Student: The target is a bacterial Sigma-70 family RNA polymerase sigma factor: MAFYASEHASQVRRAYLLVRSNELANDIVHDAMVGVWRRWPLENPAGYLSRSVLNGCRDAGRRRVSRADLLGRLRTDPVDSQPSEHLDDVLMALPFNQRAAVVLRFYCGWSTKEIAAAMDCPANSVGPWITRGLERMRRELS

The starting nanobody, numbered sequentially, is: QVQLVESGGGLVQPGRSLRLSCAASGYPLSRFEIAWYRQAPGKQRELVASIASFGRPKYADSVKGRFTISRDNGKNTVYLQMNSLKPEDTAVYYCNVPLLDYWGQGTQVTVSS

Here is the predicted structure of the unmutated complex.
């Protein structure tokens, strides 16, 4: 109800940044929301939801938009040469943990501590993922 | 290619306000965290404020309550409203896209009695 309305849009937008498919992002968030409802009440439902969405994005990586990237030429509008498409490709080529850390840090503005909590990992894992992700992205974009 | 252009700097008396603008061309700023940095003579560049694509703004402790970062995606512009300016706020202020390491040329802010 109120929890759903307050969390849904941000979680879908975050999932989209990781899997680059609106359909897949919506499915992942829907499944994560069902998980929250099945376990209600939760002490920290927003935290649980975020972890569940990230896990769903990780699991969906090999089934993500690889076919949609090929078919992107078929759905290409007059703006098919947008600079953001190359950035999206480079981001999607990162290993998931690097991609998630970079997206959460630089698109979502999360702290290292917040990222570690959501990814259920030690805080000192996040820095190296970001460093390696940025190095690869900047090299590919230069 | 992306170009960032800062404007709105100047010379002001302590206690006054300035509003800095960072306009971009070639790429929509709405997709990125955008940051304002400042660098005083002889000092290292320091983060002042940042605003994410969708998230809460963040501020350095030294400017909290006095500075406000905001975004107008329709104009592809990010603003830094600087109130209650102090001499220690004197610096060149830079707009930055941290993910891509893009920087503007900077705009000078001088707070002098």

Tutor: All structures and binding effects here come from computer prediction, not laboratory measurement.

Student: What happens to binding with F54W in CDR2? The starting design has no reliable pose, so Phe54 has no known contacts.

Tutor: Binding probably deteriorates. The bulkier tryptophan also leaves the placement uncertain, so contacts offer no explanation.

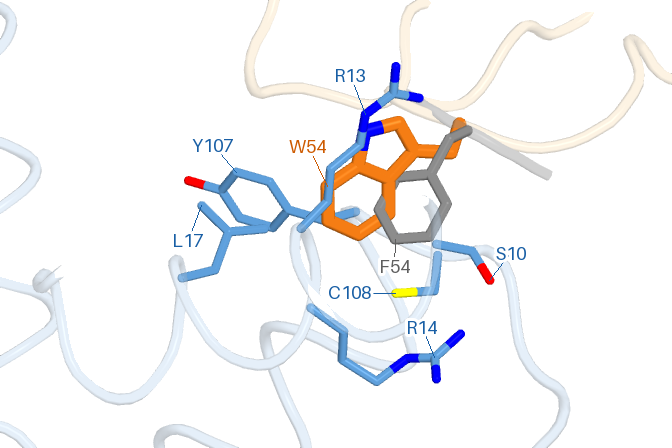
F54W near target Arg13, Leu17 and Tyr107, with the old side chain gray, the new one orange and target residues blue. The close-ups each come from a single predicted structure, whose polar contacts are dashed; the text counts only contacts that most of the models share.

Student: Should I expect P98L, at an equally unplaced CDR3 proline, to boost binding?

Tutor: No, expect a decline. No dependable pose emerges, though losing proline may loosen the loop.

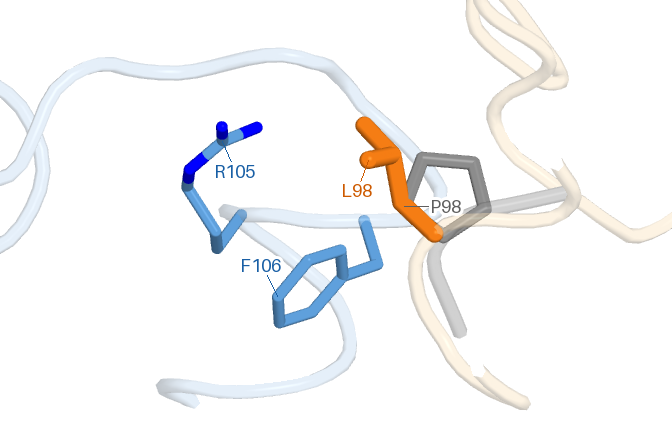
P98L with target Arg105 and Phe106.

Student: Would P98M, at that same proline, bind any differently?

Tutor: Yes, probably more weakly, again without a settled pose. Flexible methionine seems no substitute for the ring either.

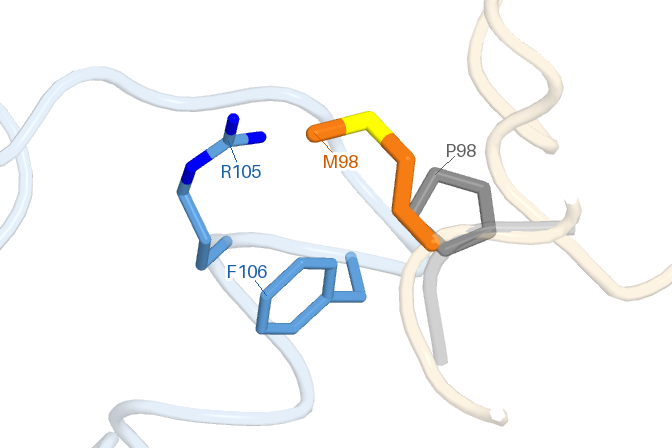
P98M with target Arg105 and Phe106.

Student: What happens with S53P in CDR2, where Ser53 has no established partner?

Tutor: Predicted binding improves greatly, and this candidate becomes the parent. A pose now emerges, with Pro53 against target Tyr107. Proline may both stiffen the loop and offer that aromatic ring a nonpolar surface.

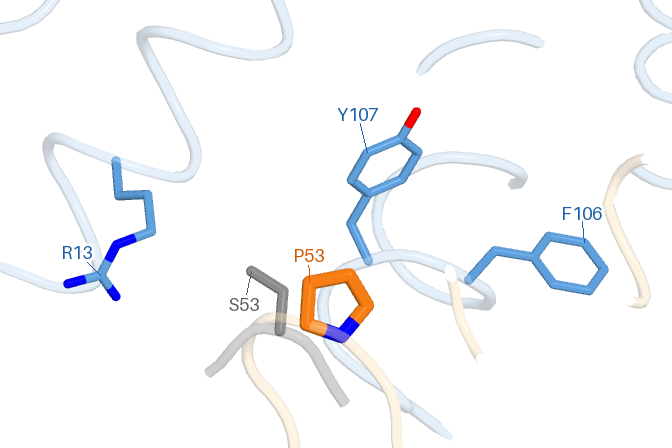
S53P with target Arg13, Phe106 and Tyr107.

Student: The parent's Phe54 lies against target Arg13, Leu17 and Tyr107, with a backbone-to-backbone hydrogen bond to Tyr107. Should I expect a boost from F54I?

Tutor: No, expect a steep decline. Ile54 keeps that bond and touches Arg13 and Cys108, while the binder's Pro53 backbone gains a hydrogen bond to Arg13. But packing on Leu17 and Tyr107 disappears, suggesting that this shorter, branched side chain covers the patch poorly.

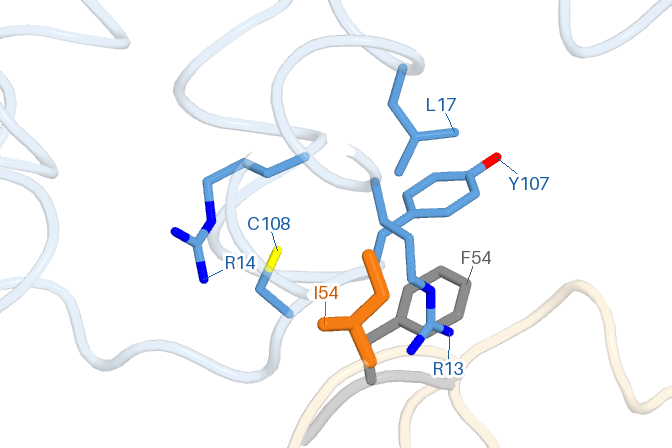
F54I with target Arg13, Leu17, Tyr107 and Cys108.

Student: Leu100 in CDR3 only grazes target Arg138 and Leu141. Would L100Y change binding?

Tutor: Yes, it is predicted to be far weaker, with no reliable pose. Such light contacts hardly explain that; perhaps leucine supports the loop's shape.

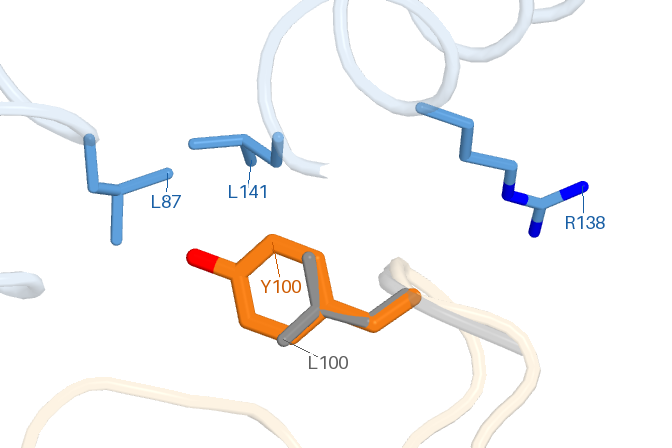
L100Y laid onto the parent's pose, with target Leu87, Arg138 and Leu141.

Student: What happens with G55Y? Gly55 in CDR2 just brushes target Tyr107 and Cys108.

Tutor: Binding probably deteriorates sharply, and the placement becomes uncertain. This turn may need glycine's backbone freedom, or lack room for a ring.

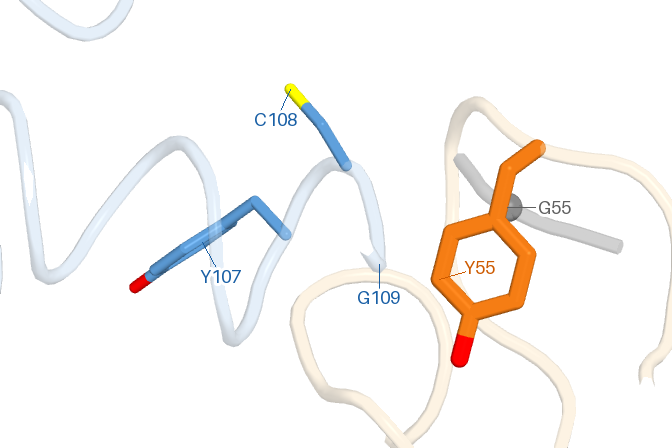
G55Y with target Tyr107, Cys108 and Gly109.

Student: Tyr27 in CDR1 rests on target Pro83. Should I expect Y27F to help?

Tutor: No, expect essentially no change, so the parent stays. Phe27, lacking the hydroxyl, makes no steady target contact, which suggests the Pro83 contact contributes little.

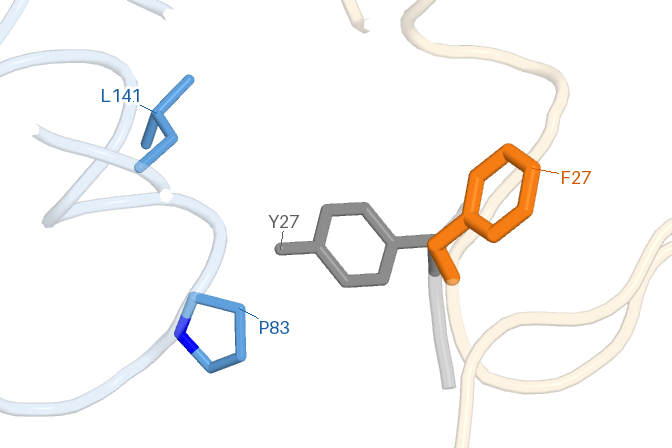
Y27F with target Pro83 and Leu141.

Student: Would F54T, replacing the ring against target Arg13, Leu17 and Tyr107, alter binding?

Tutor: Yes, the prediction is much weaker, without a trustworthy pose. Threonine branches near the backbone like isoleucine, and is smaller and more polar, so it probably cannot cover this patch.

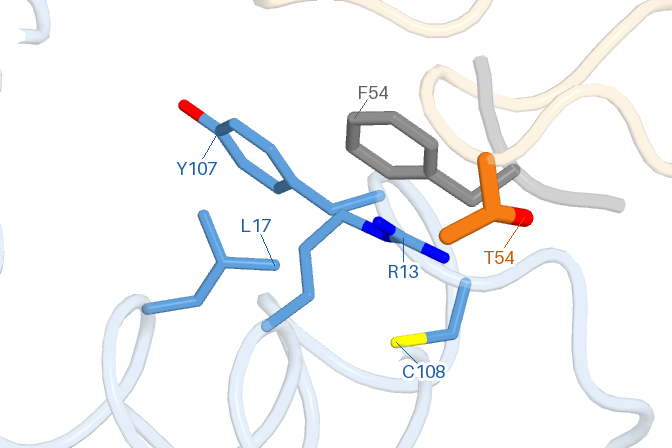
F54T with target Arg13, Leu17, Tyr107 and Cys108.

Student: What happens with L100T, at the leucine skimming target Arg138 and Leu141?

Tutor: Binding probably falls steeply, and the pose dissolves. Both a larger and a smaller hydroxyl-bearing residue fare badly, so leucine's shape and nonpolar character may matter.

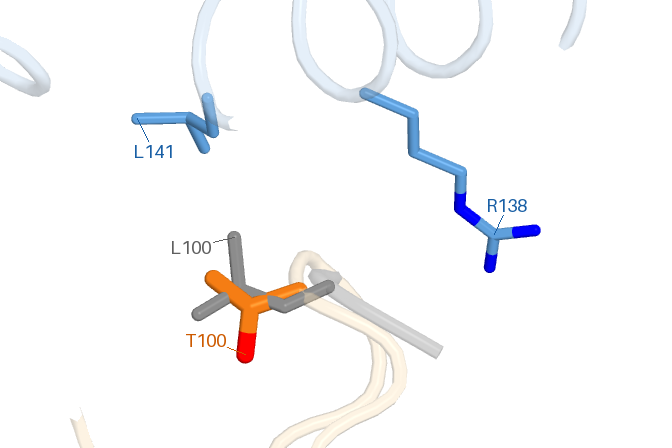
L100T with target Arg138 and Leu141.

Student: Glu33 in CDR1 forms a salt bridge with target Arg105 and packs against Phe106. Should I expect E33M to boost binding?

Tutor: Yes, a boost is likely, and this becomes the parent. Met33 keeps the Phe106 contact, though the salt bridge goes, as does binder Leu99's contact with target Leu134. A nonpolar neighbor may suit Phe106 better than a charge that must shed water.

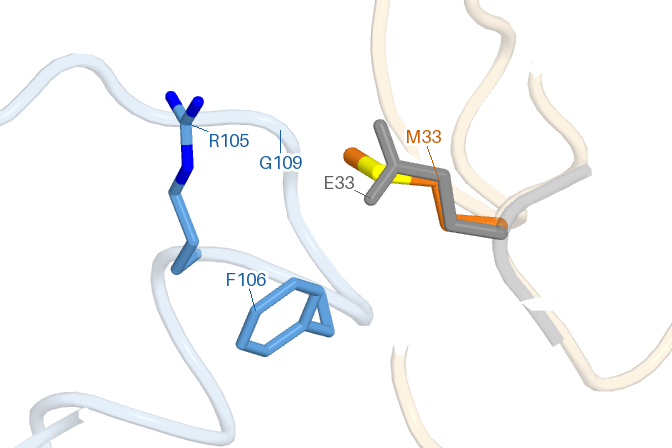
E33M with target Arg105, Phe106 and Gly109.

Student: Next door, Phe32 sits on target Leu87. Would F32D bind differently?

Tutor: Yes, probably far more weakly. Asp32 only skims Leu87, Phe106 and Tyr107, although binder Leu99 regains target Leu134. A short, charged side chain seems ill suited to these hydrophobic surroundings.

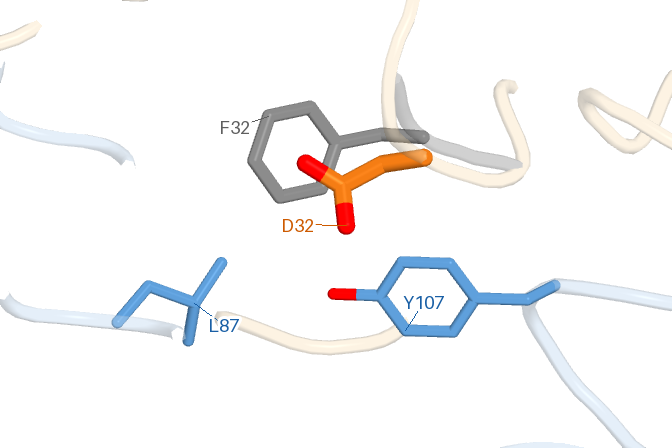
F32D with target Leu87 and Tyr107.

Student: What happens with F54M, given Phe54's packing on target Arg13, Leu17 and Tyr107?

Tutor: Binding probably stays level, and the parent is kept. Met54 preserves the backbone bond to Tyr107 and packs against Ser10, Arg13, Arg14 and Cys108, while binder Arg31 loses its packing on target Ser84. A long, flexible nonpolar chain can apparently find alternative contacts, so aromaticity seems optional.

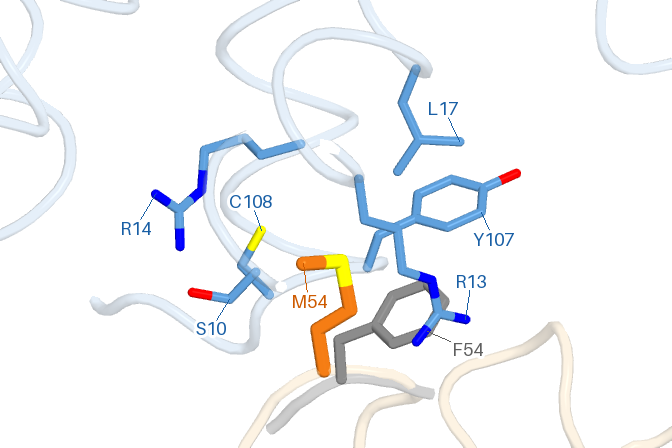
F54M with target Ser10, Arg13, Arg14 and Cys108.

Student: Pro57 in CDR2 has no steady target contact. Should I expect a boost from P57I?

Tutor: Yes, a boost is likely, and the swap is carried forward. Ile57 has no steady contact either, but binder Phe54 gains target Cys108, and binder Arg56 packs on Gly109 and forms a salt bridge with Glu114. Binder Leu99 loses target Tyr107. Removing proline may let CDR2 settle more favorably.

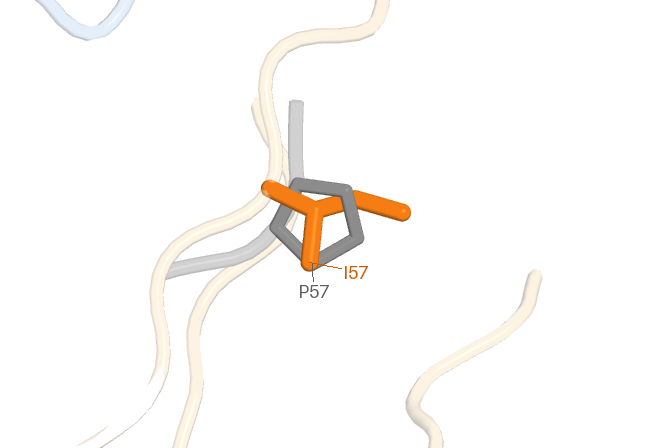
P57I, with no target residue close enough to be drawn.

Student: In this parent, CDR3's Leu99 touches target Phe106, Leu134 and Met137, and its backbone hydrogen-bonds to Arg138. Would L99I make a difference?

Tutor: No, predicted binding is essentially the same, and Leu99 stays. Ile99 retains only Met137 and the Arg138 bond, which may matter more than the exact side-chain shape.

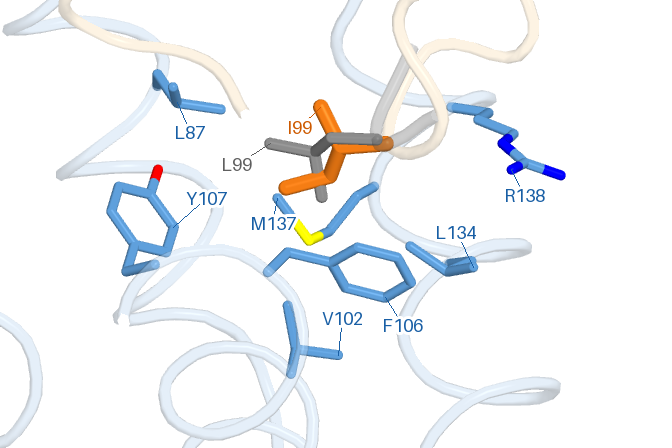
L99I with target Phe106, Leu134, Met137 and Arg138.

Student: Pro98 now lies against target Phe106, with a backbone hydrogen bond to Arg138. What happens with P98R?

Tutor: Binding probably deteriorates. Arg98 keeps both interactions, so contacts don't explain it. Leucine and methionine also lost ground here, pointing to proline's rigidity as the useful feature.

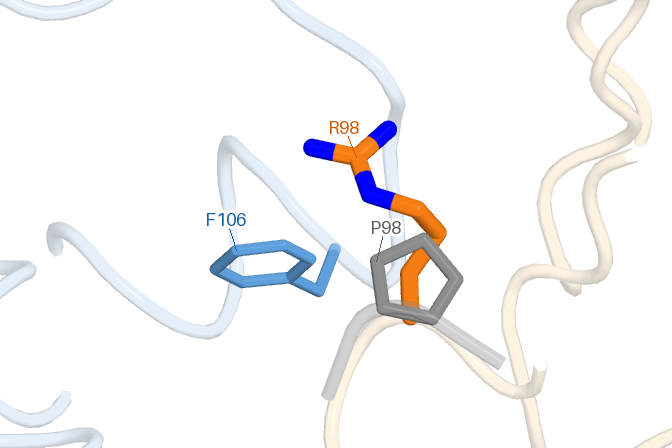
P98R with target Phe106.

Student: Phe54 now spans target Arg13, Arg14, Leu17, Tyr107 and Cys108. Should I expect F54D to boost binding?

Tutor: No, expect a large decline. Asp54 keeps only the Tyr107 backbone bond and Cys108 packing, forming no salt bridge with the arginines. Binder Leu99 regains target Tyr107, but binder Arg31 comes near the like-charged target Arg20. The patch seems to reward nonpolar coverage over opposite charge.

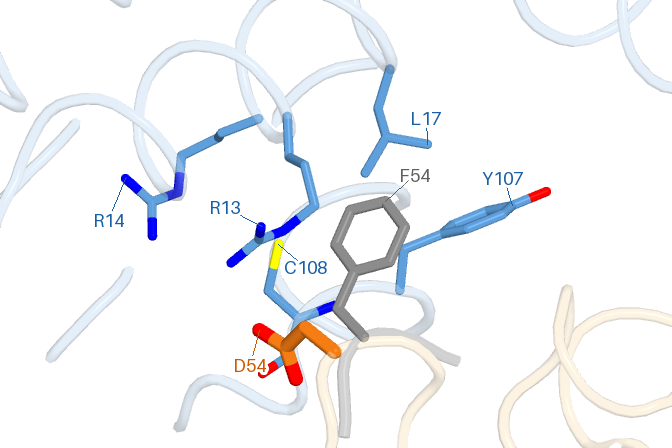
F54D with target Arg13, Arg14, Leu17, Tyr107 and Cys108.

Student: Which candidate is best overall?

Tutor: The one carrying E33M/S53P/P57I, which has a confidently modelled interface and far better predicted binding than the start: QVQLVESGGGLVQPGRSLRLSCAASGYPLSRFMIAWYRQAPGKQRELVASIAPFGRIKYADSVKGRFTISRDNGKNTVYLQMNSLKPEDTAVYYCNVPLLDYWGQGTQVTVSS

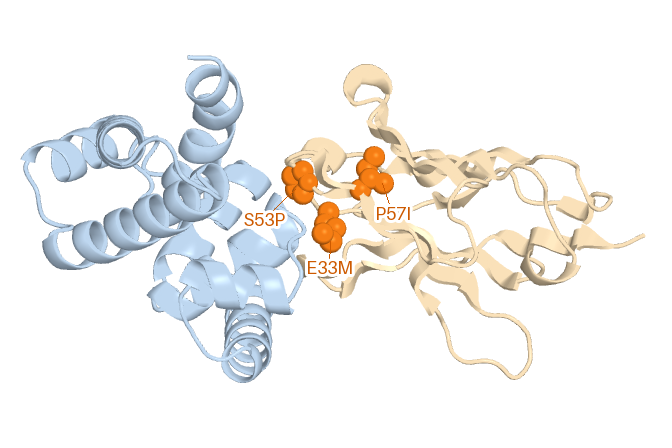
The final complex, with the target pale blue, the binder pale orange and the changed side chains as orange spheres.

Student: What does this target want from a binder?

Tutor: The predictions favor nonpolar packing around target Phe106 and Tyr107, supported by backbone hydrogen bonds to Tyr107 and Arg138.

In the binder's CDR2, they favor proline at 53, phenylalanine or methionine at 54, glycine at 55, and isoleucine over proline at 57, which seems to help Arg56 reach target Glu114. In CDR1, they favor Phe32 on target Leu87 and Met33 on Phe106, with either tyrosine or phenylalanine at 27. Binder Arg31 also pairs with target Ser84 and Asp88, though no swap tests it. In CDR3, they favor Pro98, leucine or isoleucine at 99, and Leu100.

They disfavor acidic residues at 32, 33 and 54, even with target arginines nearby, as well as isoleucine or threonine at 54. Tryptophan there also fares worse, though only the unplaced starting design tests it. They also argue against replacing Pro98, and against assuming that lightly touching residues such as Gly55 and Leu100 are free to change.